# Substitutions in an antibody Fv against a bacterial helix-turn-helix protein

A lone valine stood out among the mostly charged and polar side chains of this site, on a bacterial helix-turn-helix protein. The binder was an antibody Fv. All structures and binding changes described here were computed, and none was measured.

Target: MDKKEKIKQDFGSHLQKLRVSKDLSIRKLASRSNLEYSQVQRIEQGKVNITLSTIHALAEGLEISTAELFTY

Starting Fv: VH: QVQLVQSGAEVKKPGASVKVSCKASGYIDPYSFFSWVRQAPGQGLEWMGVIALDFKPRYAQKLQGRVTMTTDTSTSTAYMELRSLRSDDTAVYYCARQNRYAADVWGQGTTVTVSS VL: DIQMTQSPSSLSASVGDRVTITCRASEDLDNNLSWYQQKPGKAPKLLIYAADNLETGVPSRFSGSGSGTDFTLTISSLQPEDFATYYCQQGDFMLTFGQGTKLEIK

The predicted pose of the binder on its target:
């Protein structure tokens, strides 16, 4: 697995764990983040190299800091 | 390449407890979830609960209060303990790694027989 | 709680047939539905995740479709080794399984 794929997969796994720990469905996190269901799903699957604006949207939907989103 | 190997079959009396182990071999993503699923003879799959590192276990509502799931990261082993056994707890008990949205790796199953 | 209903409960078909099994959910799942195959005496095996994604190593004759509340598993040309019980499953960490569809080969 190359480095770029591992980065995306590790972030996706961490995002899923954070979301689940807050008892949020994918649909609810997407709604709170103003993102599409498929965007959140694909991010968690490690299929997407996400943008800075998407990072901030996810942090807002999770009600955490962007720093905490990358603490893993 | 990941395998889940479960402890052997158990025969228990009503009122006893059983603790089934599930040891992972190979690499396990530290964010993986482990579900426990059981199957009574001739019946379908019944989800029992899920556990993960640094994550409060979640249990099926009908089992709340009778089940405890734990992990031991030093041995890469998950445990499921079911207390106050009844005859209708007779089943094959599976552990499964839950990756993303699905259980993609399953243990071989542990038969638990509860006989009076 | 979400109810999952599979149809049919059992099915007989011949080798070479196209087989379709359906799963209906009581709530909108978007695409969060998986399919499993279980042969007698064996653990379940993941076939399809996220409605239509084929798991690695699963033969291409298997396919999934659907979204929302209605989902379909299709075997395009039934093989003798496809005799099994098939389950749908929803959820991402707290799971619910359908009741199963037993596929018998004539």

Numbering runs sequentially along each chain. Each mutant was built on, and compared with, the best design so far, called the reference.

## 1. Heavy-chain F33L

F33L, in CDR-H1, was predicted to be advantageous and became the reference. The phenylalanine had rested against target Q16 and V20, whereas leucine kept only Q16. Elsewhere, light-chain D30 gained a salt bridge to target R42, and heavy-chain R100 lost a hydrogen bond to the target E44 backbone. The smaller side chain may have let the Fv settle differently.

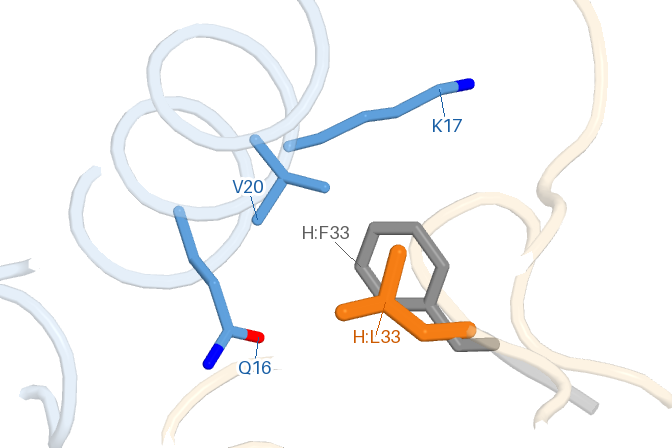
Heavy-chain F33L beside target Q16, K17 and V20, with the old side chain gray, the new one orange and target residues blue. These views use one predicted model apiece and draw its polar contacts as dashes; the text counts only contacts that most of the models share.

## 2. Light-chain L29F and D30I

Predicted binding was weaker with L29F and D30I together in CDR-L1, and the complex could not be modelled reliably. L29 had only grazed the target, but D30 had hydrogen-bonded to target Q41 and paired with R42. Isoleucine can do neither, although the bulkier phenylalanine could also have been responsible.

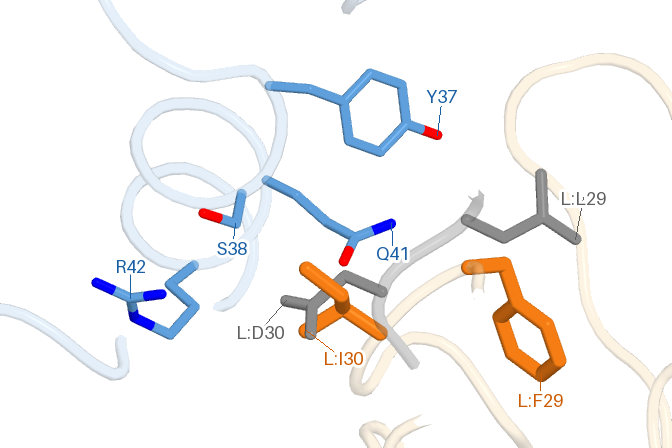
Light-chain L29F and D30I with target Y37, S38, Q41 and R42.

## 3. Heavy-chain V50A

V50A, in CDR-H2, was predicted to be severely damaging. The valine had scarcely reached target V20, so its contacts did not explain why the mutant lacked a dependable binding arrangement. It may have supported the neighbouring loops from beneath.

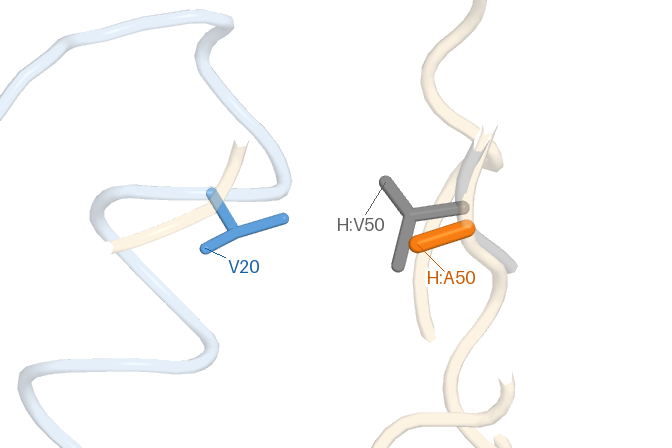
Heavy-chain V50A near target V20.

## 4. Light-chain D92G

With D92G in CDR-L3, predicted binding was much weaker and the Fv's placement became uncertain. The aspartate had formed a salt bridge with target R19 and hydrogen-bonded to the I26 backbone, despite lying near the like-charged E44. Glycine removed the carboxylate and may also have loosened the loop.

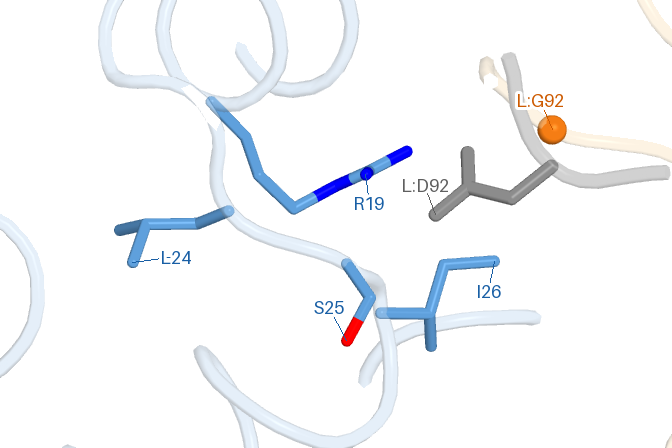
Light-chain D92G, laid onto the reference pose, with target R19, L24, S25 and I26.

## 5. Light-chain F93L

F93L, next along CDR-L3, was predicted to be tolerated, and the reference stayed. Leucine retained the ring's contacts with target V20 and D23 and extended to L24 and S25. Touching more of that target loop brought no clear benefit, but aromaticity appeared dispensable.

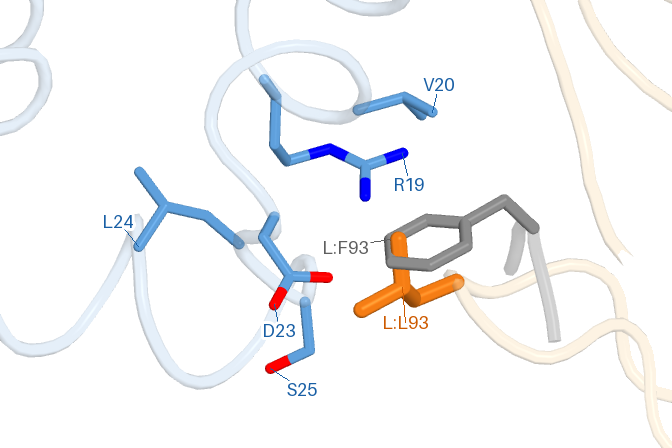
Light-chain F93L with target R19, V20, D23, L24 and S25.

## 6. Light-chain D28Q

Predicted binding was essentially unchanged by D28Q in CDR-L1, which was not kept. A backbone hydrogen bond with target R27 gave way to a faint contact with Y37. Neither that bond nor the negative charge seemed to contribute much.

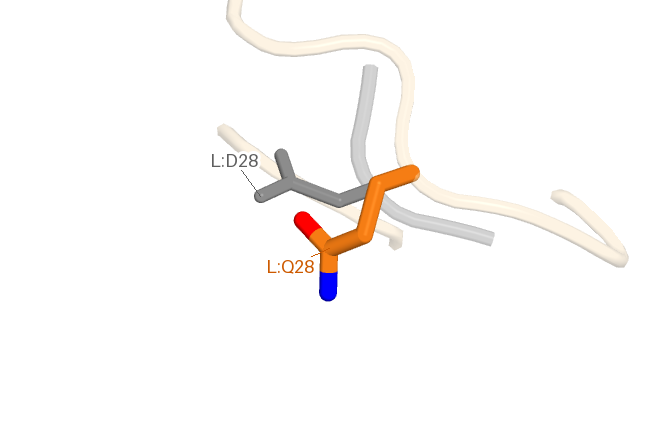
Light-chain D28Q, with no target residue close enough to be drawn.

## 7. Light-chain D92M

D92M was predicted to be highly damaging and yielded no trustworthy complex. Unlike glycine, methionine offered bulk, but it could not replace the aspartate's polar bonds to target R19 and the I26 backbone. Simply filling the space appeared insufficient.

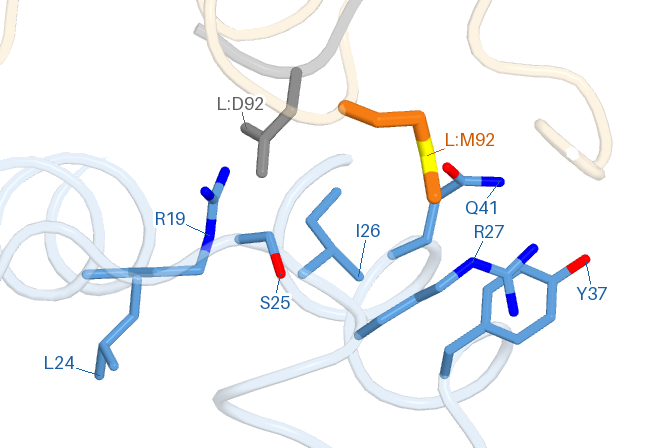
Light-chain D92M with target residues including R19, S25 and I26.

## 8. Heavy-chain L53M and light-chain D92L

Combining L53M in CDR-H2 with D92L made predicted binding far weaker, with the docking unresolved. Heavy-chain L53 had bonded to target K17 through the backbone, which methionine could in principle preserve. Leucine at light-chain 92 removed the carboxylate again, making it the likelier cause, though neither substitution was tested alone.

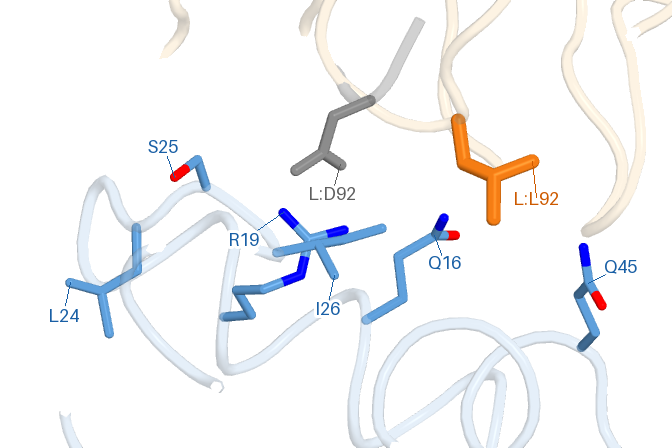
Light-chain D92L with target residues including Q16, R19 and I26.

## 9. Light-chain F93E

F93E was predicted to be tolerated, leaving the reference in place. Glutamate gave up target V20 and D23 and lay against S25, while heavy-chain A52 and R100 picked up contacts. Notably, light-chain D92 lost its salt bridge to target R19 without a clear penalty, so that bridge alone probably did not explain the aspartate's importance.

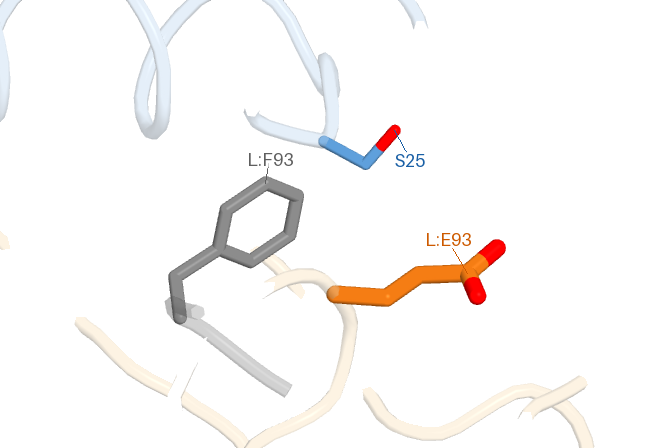
Light-chain F93E near target S25, with the old binder laid onto the new pose.

## 10. Heavy-chain Y101T and light-chain N31H

Y101T in CDR-H3 with N31H in CDR-L1 was predicted to be very damaging, and no convincing binding mode emerged. The tyrosine had leaned on target Q45 and hydrogen-bonded to its backbone, while the asparagine had bonded to Q41. Threonine may have been too short, or histidine poorly shaped, but their effects could not be separated.

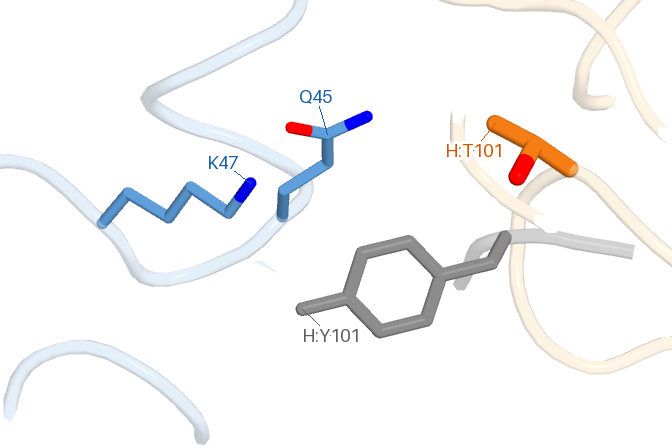
Heavy-chain Y101T, laid onto the reference pose, with target Q45 and K47.

## 11. Heavy-chain L53I

Predicted binding was much stronger with L53I, which became the new reference. The backbone hydrogen bond to target K17 persisted. Light-chain D92 gained a backbone hydrogen bond with target Q16, while heavy-chain F55 lost touch with S21 and heavy-chain D29 approached the like-charged D10. These mixed changes hardly explained so large a gain. Isoleucine branches nearer the backbone and may have favored a better-fitting CDR-H2 shape.

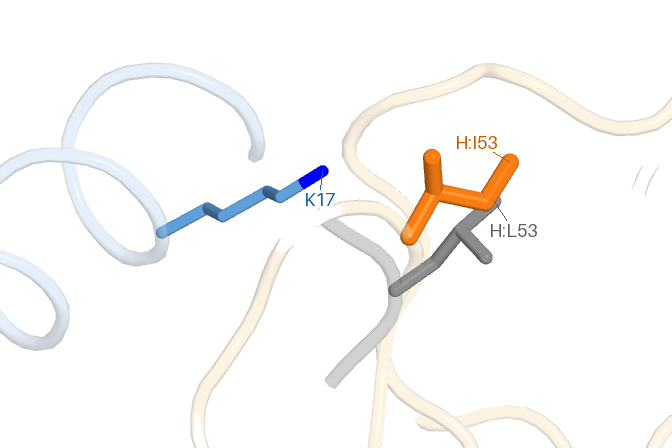
Heavy-chain L53I beside target K17.

## 12. Heavy-chain R100K and light-chain N31K

R100K in CDR-H3, paired with N31K, was predicted to be strongly damaging. The heavy-chain lysine traded arginine's hydrogen bond to target Q9 for bonds to S13 and the E44 backbone. The light-chain lysine merely brushed target Q41, where asparagine had bonded to both Q41 and Q45. Neighbouring light-chain D30 also lost its links to target Q41 and R42, suggesting a wider disturbance of CDR-L1.

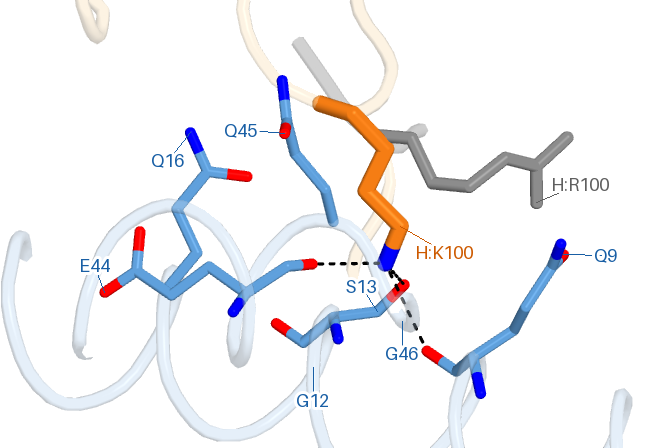
Heavy-chain R100K with target residues including Q9, S13, E44 and Q45.

## 13. Heavy-chain R100K

R100K alone also left predicted binding much weaker. Lysine still lay against target Q9 and Q45 but made no hydrogen bond to Q9, and light-chain D92 lost its backbone bond with target Q16. Positive charge was apparently not enough, perhaps because arginine's broad, flat tip fitted better between the glutamines.

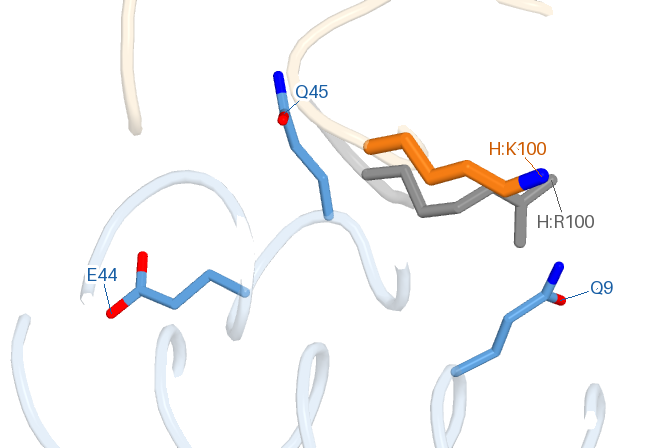
Heavy-chain R100K with target Q9, E44 and Q45.

## 14. Light-chain N31K and D92E

The pairing of N31K with D92E was predicted to be severely damaging, and the model could not place the Fv with confidence. In the reference, N31 had bonded to target Q41 and Q45, and D92 to Q16 and R19. Lengthening either short polar side chain could have upset that geometry.

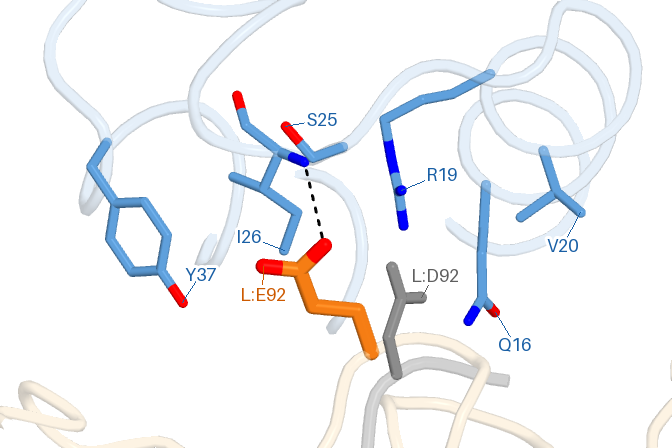
Light-chain D92E, from the double mutant, with target residues including Q16, R19 and I26.

## 15. Light-chain D92E

Predicted binding was far weaker with D92E by itself, again without a credible complex. Glutamate kept the charge but added a methylene, possibly misplacing the carboxylate relative to target Q16 and R19 or bringing it nearer E44. Taken with the other replacements, this suggested that the position needed both aspartate's chemistry and its short reach.

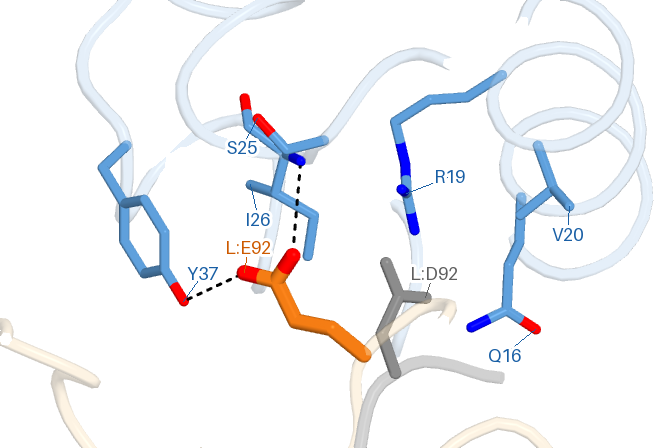
Light-chain D92E with target residues including Q16, R19 and I26.

## 16. Heavy-chain Y101L and light-chain F93L

Y101L together with F93L was predicted to be advantageous, and both were kept. Heavy-chain L101 retained contact with target Q16, I26, E44 and Q45, while losing Q41 and the hydrogen bond to E44. Light-chain L93 spread from target V20 onto D23, L24 and S25. Heavy-chain L33 now met target Q16, K17 and V20, although heavy-chain R100 lost its bond to Q9.

Closer nonpolar packing may have outweighed the lost bonds. F93L had been neutral on an earlier reference, but Y101L was never tested alone, so the gain belonged to the pair.

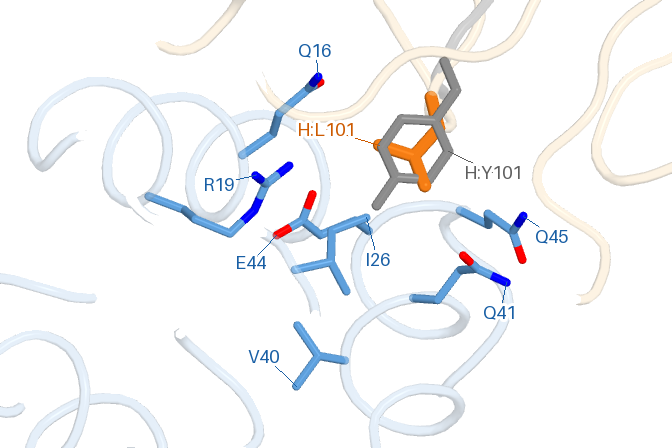
Heavy-chain Y101L with target residues including Q16, I26, E44 and Q45.

## The final design and what the target wants

The best design carried heavy-chain F33L, L53I and Y101L and light-chain F93L. Its interface was modelled confidently, and its predicted binding was much stronger than the starting Fv's.

Final Fv: VH: QVQLVQSGAEVKKPGASVKVSCKASGYIDPYSLFSWVRQAPGQGLEWMGVIAIDFKPRYAQKLQGRVTMTTDTSTSTAYMELRSLRSDDTAVYYCARQNRLAADVWGQGTTVTVSS VL: DIQMTQSPSSLSASVGDRVTITCRASEDLDNNLSWYQQKPGKAPKLLIYAADNLETGVPSRFSGSGSGTDFTLTISSLQPEDFATYYCQQGDLMLTFGQGTKLEIK

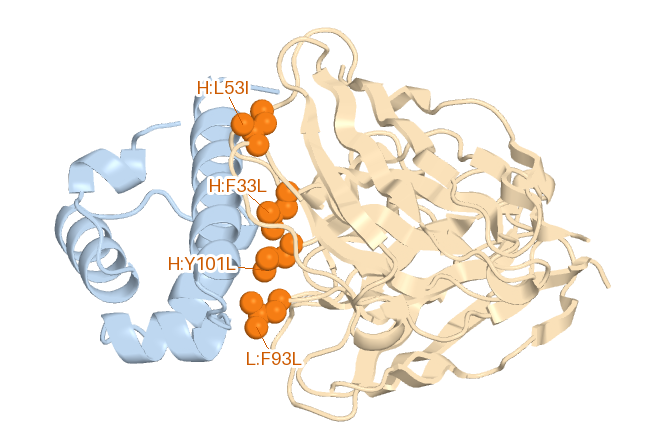
The final complex, with the target pale blue, the binder pale orange and side chains that differ from the start as orange spheres.

The predictions favored aliphatic side chains at several heavy-chain positions: leucine at 33 against target Q16, K17 and V20, isoleucine at 53 beside K17, and valine rather than alanine at 50. Leucine also suited heavy-chain 101, near target I26 and Q45, at least alongside light-chain L93.

Among polar residues, the predictions called for aspartate at light-chain 92, facing target R19 and I26, and arginine at heavy-chain 100, between target Q9 and Q45. Light-chain D30 and N31, facing target Q41, seemed worth keeping, though they were changed only in double mutants. Light-chain 28 and 93 accepted the alternatives tried.

The substitutions to avoid were those that stripped the carboxylate from light-chain 92 or shrank heavy-chain 50, along with the seemingly conservative light-chain D92E and heavy-chain R100K. In these models, preserving charge did not make up for changing shape.